A histidine on a helix of the target, a two-component system response regulator from Rhodocyclales, lay cradled by leucine and glutamine side chains of the starting nanobody. The structures and every effect on binding described here came from a model that predicts complexes and scores their interfaces, not from measurement.

Target sequence: MSQTKTLTTERGTPLRLLVVVPEQEGESAVERHLARTAAPGCEVIGRAFTETQALHRYFQCVPDVVILDCAVVPEEPARLVGLLKRMAPGSCIIALVGAADSVAACAARALGADAVGLLDDLSGLLDKLAAADTV

Starting nanobody: QVQLVESGGGLVQPGGRLRLSCAASGFTSDDLLMQWYRQSPGTERELVAAILLVSGSTDYGDSVKGRFTISRDNAKTTVYLEMNSLKPEDTATYYCSAIERTTKYWGRGTQVTVSS

Predicted starting complex, target first:
């Protein structure tokens, strides 16, 4: 059932997010965007820089939403969506892409991402997922 | 009937090398996250290394990074852990683990003892 879905968490506690982005020191652009637009409604509880790390971290912390920058695997940019959905069918995934009509965007949708969009759209994508869970 | 069988453990002196193997069978998908964990008596199991079989992408625990290497054979039926510059604190039972569709499988473990 959908009782573990994010809306109840958003009303009582922040959404627990796993952020998957290319490796870098310090805060990623995704994290900065979330801090500017979606805190206090969310909390980044983990970071991952590779597919393997993302999968390990997912099963370790069980986040409410995975925020995936598809640039993490530039040669096959939606592959992690498919992997997560096959390995954890209950996962909730926002796939961030460079362009809304890109091959990566199409692949992410086809592989089962719960939302796909640009970084600038992230807070809206989170709101959309939260609204879907209230119905 | 998924099976994970570890081998290659043993006694080795500090600074030495060892290679562990994990033979995997019974899986129906290449979407496997294969892992090595280790456990000393009185402690919880800790992640040593992980590899995603479809891509060869890896991850390591901080205490072994730079000293251990996880790899796979071309057929993806065996996963290896190359352990270099071994220390007494690496002494543990080493377990192979795999995740396939929310299910985590464990091998029976192989003992590694590092002592002079």

Residues are numbered sequentially along each chain, not by an antibody scheme. That histidine, target H56, met the binder's L33, Q35 and L47. Around it, CDR2 lay along target T52, Q53 and L55, CDR1 reached target R86, and CDR3 covered target F59, M87 and A88. Each design made replacements in the best binder so far, called the reference, and was compared with it.

The first design made the replacement L52→I in CDR2, where leucine had rested on target L55 and formed a backbone hydrogen bond with target T52. It ranked far higher and became the reference. Isoleucine packed against target E51, T52, L55 and L83, while a hydrogen bond from binder S57 switched from target T52 to E51. Branching nearer the backbone probably fitted this surface more closely.

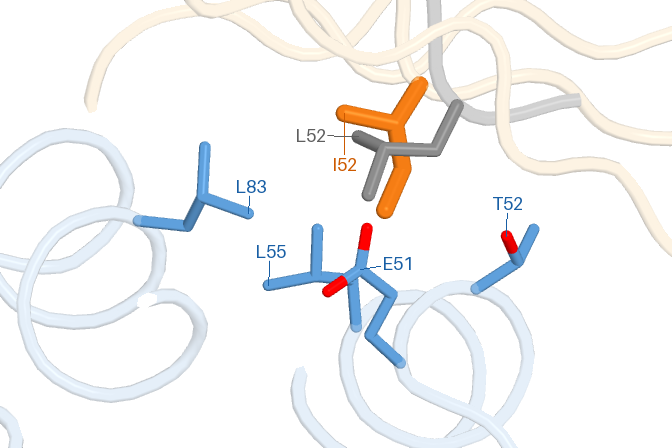
Binder L52→I beside target E51, T52, L55 and L83, with the old side chain gray, the new one orange and target residues blue. Here and below, any dashes link polar atoms that lie close in one sampled model; the text counts only contacts that most of the models share.

D31→E lengthened a CDR1 aspartate that lay against target R86 and formed a salt bridge with it. This design was predicted to bind far worse and was dropped. The model could not place it reliably. Since the charge was unchanged, the extra methylene may have spoiled the geometry of the ion pair.

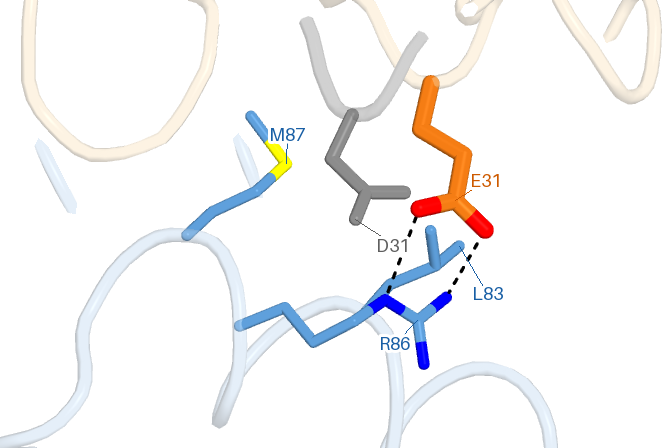
Binder D31→E with target L83, R86 and M87.

L32→V/I52→V shortened both a CDR1 leucine that only grazed target M87 and the isoleucine lying on target E51, T52, L55 and L83. The result was a far better predicted binder, and both replacements were carried forward. V32 still hardly reached the target, and V52 kept only target T52 and L55. Elsewhere, binder D31 gained contact with target L83, T58 gained a backbone hydrogen bond to target T52, and the S57 bond returned from target E51 to T52. The loops may have settled differently, though this design alone could not show which valine mattered.

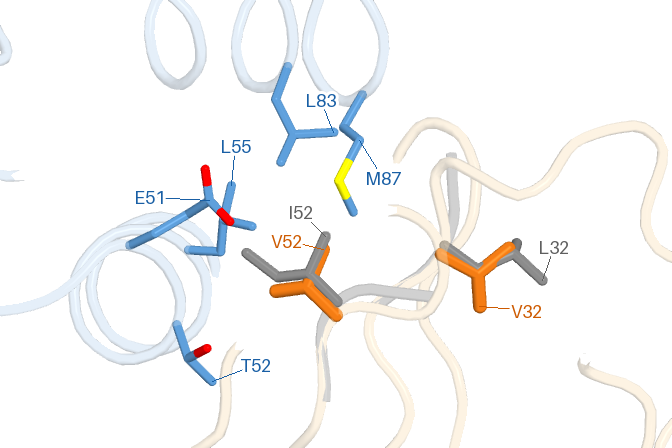
Binder L32→V/I52→V with target E51, T52, L55, L83 and M87.

In CDR2, V54→A trimmed a valine that leaned on target L83. It scored below the reference, so valine stayed. Alanine made no lasting contact with the target, suggesting that a lone methyl group was too short to reach the leucine.

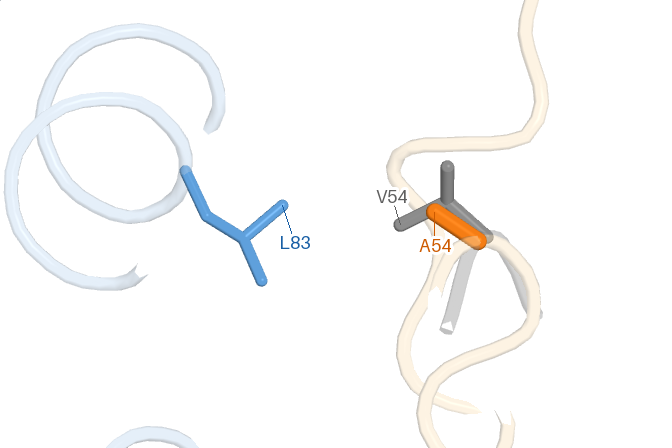
Binder V54→A next to target L83.

D31→E/V54→T altered the aspartate touching target L83 and R86 together with the valine on target L83. The design ranked far lower and was set aside, with no dependable structure for the complex. Glutamate had already been very costly on its own, so the effect of threonine's hydroxyl could not be judged.

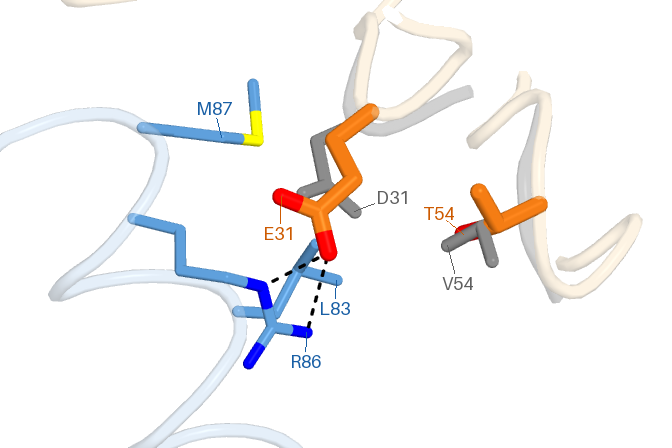
Binder D31→E/V54→T with target L83, R86 and M87.

V52→I restored isoleucine where valine touched target T52 and L55. It scored about level with the reference, which kept its valine. Isoleucine again reached target E51 and L83 and again drew the binder's S57 bond toward target E51. With the two residues nearly interchangeable here, the earlier gain from the paired valines probably came from L32→V, although that residue's marginal contact did not explain why.

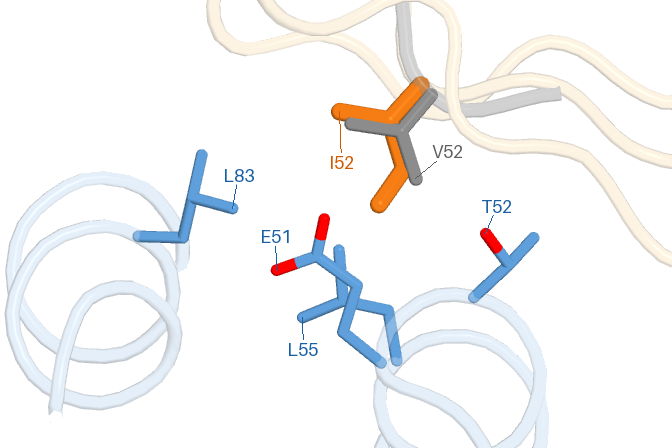
Binder V52→I among target E51, T52, L55 and L83.

S55→M replaced a CDR2 serine that was hydrogen-bonded to target E51. This was a poorer predicted binder and was not kept. Methionine lay on target R79 and L83, and binder Y37 met target H56, but binder D31 lost target L83 and T58 lost its bond to target T52. The added nonpolar contact apparently did not repay the lost hydrogen bonds and packing.

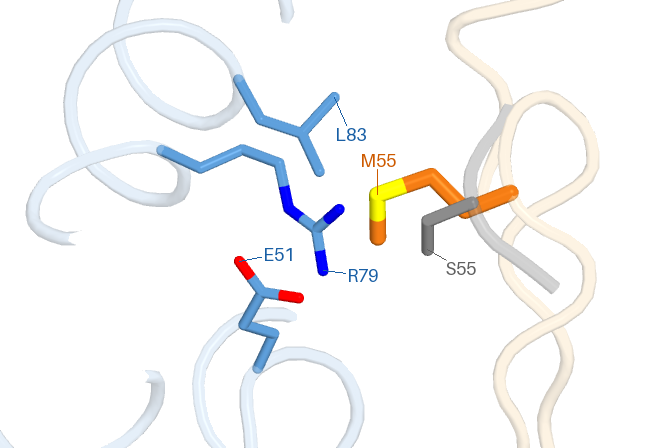
Binder S55→M with target E51, R79 and L83.

In CDR3, T102→I changed a threonine that touched target A88 and shared a backbone-to-backbone hydrogen bond with target M87. Predicted binding was essentially unchanged, and the reference stood. Isoleucine preserved both interactions and added contact with target F59. A bond between backbones needs no particular side chain, which may explain the tolerance.

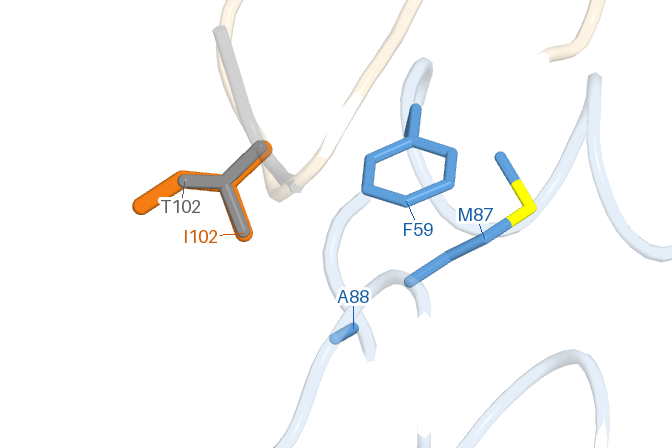
Binder T102→I with target F59, M87 and A88.

S57→N/D59→S exchanged polar residues in CDR2. Serine had bonded to target T52 through both backbone and side chain, while aspartate had touched target T52 and Q53 and hydrogen-bonded to the latter. The pair scored far below the reference and was discarded. No convincing binding arrangement emerged, perhaps because this polar network was disrupted, but either replacement could have been responsible.

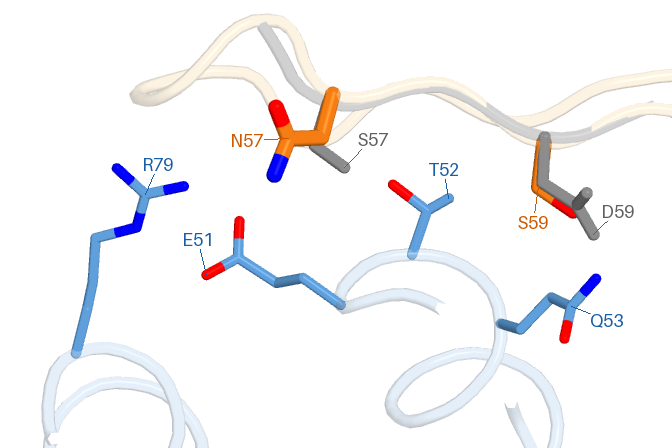
Binder S57→N/D59→S laid onto the reference's pose, near target E51, T52, Q53 and R79.

S57→K put a long, positive side chain in place of the same serine on target T52. It too was predicted to bind far worse, and serine remained. Lysine kept the backbone bond and formed a salt bridge with target E75, but it also approached the positive target R79, and binder T58 lost its bond to target T52. Repulsion and lost hydrogen bonds probably outweighed the new ion pair.

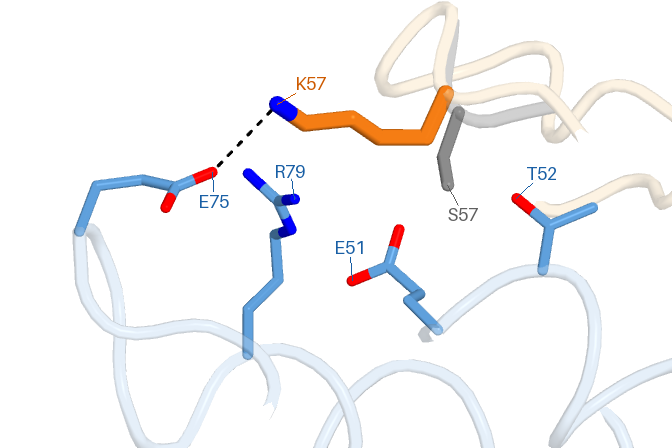
Binder S57→K with target E51, T52, E75 and R79.

S57→T/I99→E added a methyl group to the serine bonded to target T52 and put an acid in place of the CDR3 isoleucine covering target F59 and M87. Ranking far lower, this design was abandoned, and its placement was uncertain. Burying a charge against nonpolar residues is usually costly and offered a likely reason, though crowding by threonine could not be excluded.

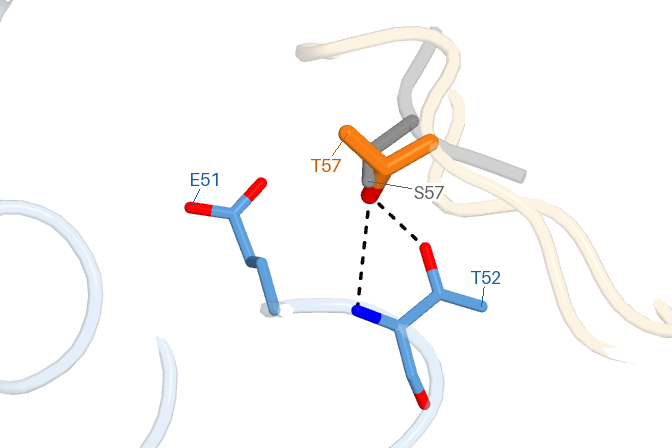
Binder S57→T beside target E51 and T52.

S55→D/D59→Y changed the serine bonded to target E51 and the aspartate against target T52 and Q53. It gave a far poorer predicted binder, leaving the reference in place. The model found no trustworthy complex. An acid near target E51 might have been repelled, or tyrosine might have been too bulky, and the design could not separate these possibilities.

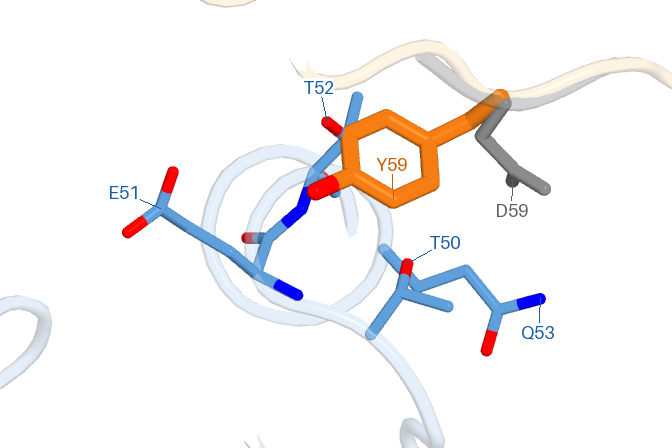
Binder D59→Y laid onto the reference's pose, near target T50, E51, T52 and Q53.

S55→Q placed a longer, neutral polar residue where serine bonded to target E51. The design scored far below the reference and went no further. Glutamine still hydrogen-bonded to target E51, while binder D31 lost its contact with target L83. So small a change in contacts did not account for so large a drop.

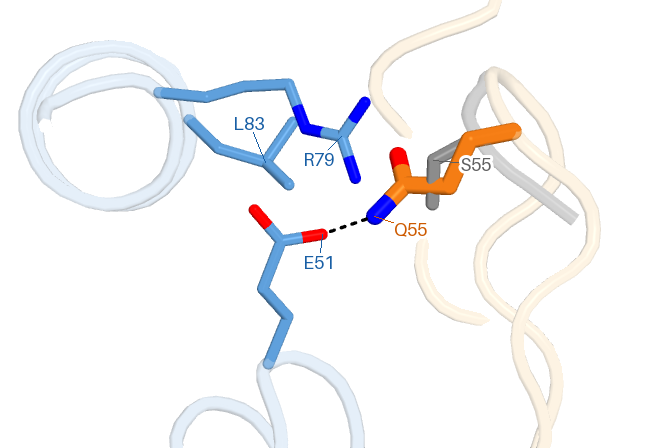
Binder S55→Q with target E51, R79 and L83.

S55→F traded that serine's hydroxyl, and its bond to target E51, for an aromatic ring. This design was predicted to bind better and became the reference. Phenylalanine packed against target E51, R79 and L83, and binder S57 gained a hydrogen bond to target E51. The flat ring plausibly covered the leucine and the aliphatic stems of both charged residues. Unlike methionine, it left the contacts of binder D31 and T58 intact.

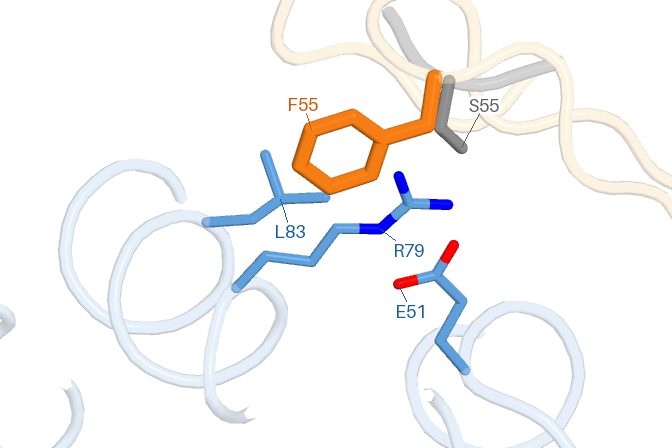
Binder S55→F with target E51, R79 and L83.

L33→I/F55→A reshaped the CDR1 leucine on target L55 and H56 and removed the ring from target E51, R79 and L83. It ranked far lower and was not carried forward. The complex could not be modelled with confidence. Losing the ring probably cost packing, and isoleucine may have fitted poorly against the histidine, but neither replacement was tested alone.

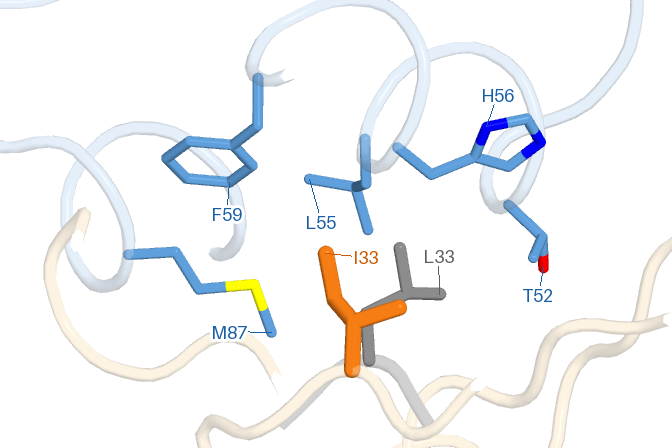
Binder L33→I with target T52, L55, H56, F59 and M87.

D59→Y, now by itself, replaced the aspartate lying against target T52 and Q53. The design was a far poorer predicted binder, so aspartate was retained. Again there was no reliable placement, which suggested that this spot could not accommodate a large ring or needed the carboxylate. Tyrosine could therefore have explained the earlier result with S55→D, leaving that acid's effect unknown.

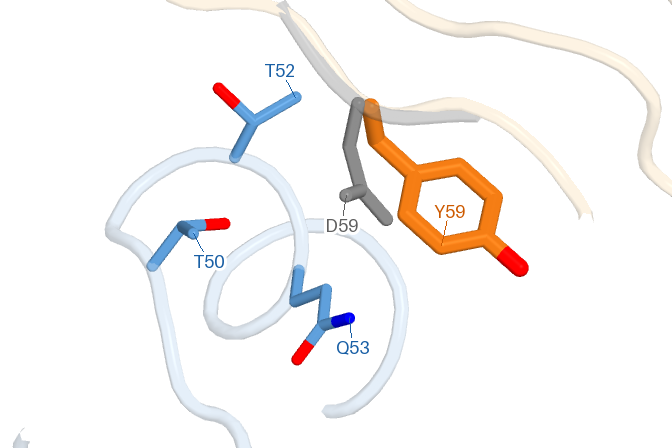
Binder D59→Y laid onto the reference's pose, near target T50, T52 and Q53.

I51→L/F55→N changed a CDR2 isoleucine that just brushed target T52 and the phenylalanine spanning target E51, R79 and L83. It scored far below the reference and was rejected. Leucine remained at the margin and asparagine hydrogen-bonded to target E51, but binder D31 and V54 both lost target L83, and S57 no longer packed against target E51. Removal of the ring seemed the likelier cause, although an effect of leucine on the loop remained possible.

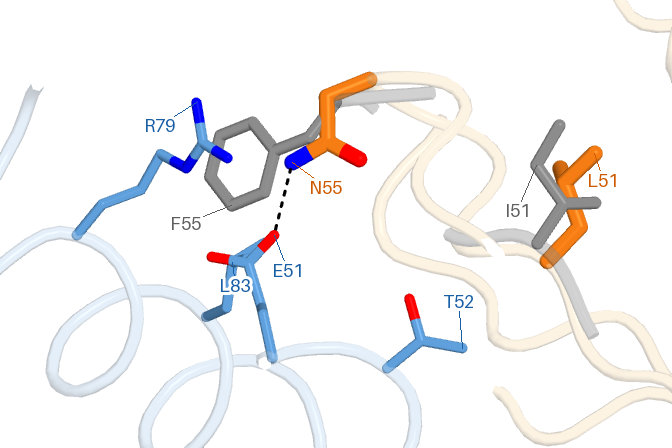
Binder I51→L/F55→N with target E51, T52, R79 and L83.

The best design overall carried L32→V/L52→V/S55→F. It was predicted to bind far better than the starting nanobody, with a confidently modelled interface.

Final sequence: QVQLVESGGGLVQPGGRLRLSCAASGFTSDDVLMQWYRQSPGTERELVAAIVLVFGSTDYGDSVKGRFTISRDNAKTTVYLEMNSLKPEDTATYYCSAIERTTKYWGRGTQVTVSS

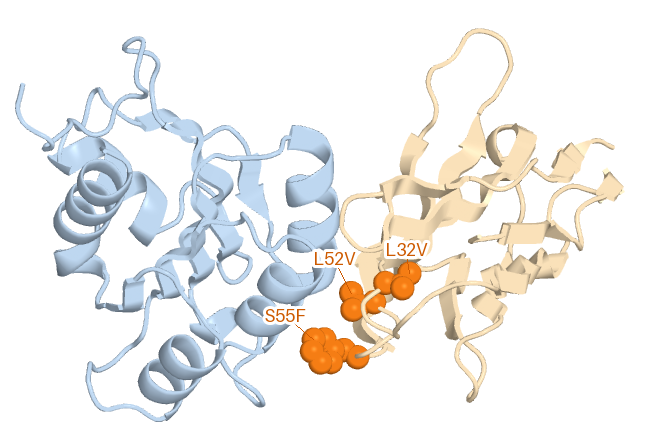
The whole final complex, with the target pale blue, the binder pale orange and the side chains that differ from the start as orange spheres.

Against this target, the predictions favored close nonpolar packing from CDR2: valine or isoleucine at binder position 52 against target T52 and L55, valine at 54 on target L83, and phenylalanine at 55 across target E51, R79 and L83. They also appeared to favor valine at 32, despite its slight contact. Short polar residues were preferred around that patch, with binder D31 paired to target R86, S57 bonded to target E51 and T52, and D59 against target T52 and Q53. Binder L33, Q35 and L47 held target H56, and I99 covered target F59 and M87, though none was tested singly. Binder position 102 accepted either threonine or isoleucine.

The predictions disfavored a longer acid at binder position 31, alanine at 54, flexible methionine or glutamine at 55, lysine at 57 and tyrosine at 59. Less certainly, they also argued against a charge at 99. Overall, they favored side chains that fitted the target's helices while preserving the contacts of their neighbors.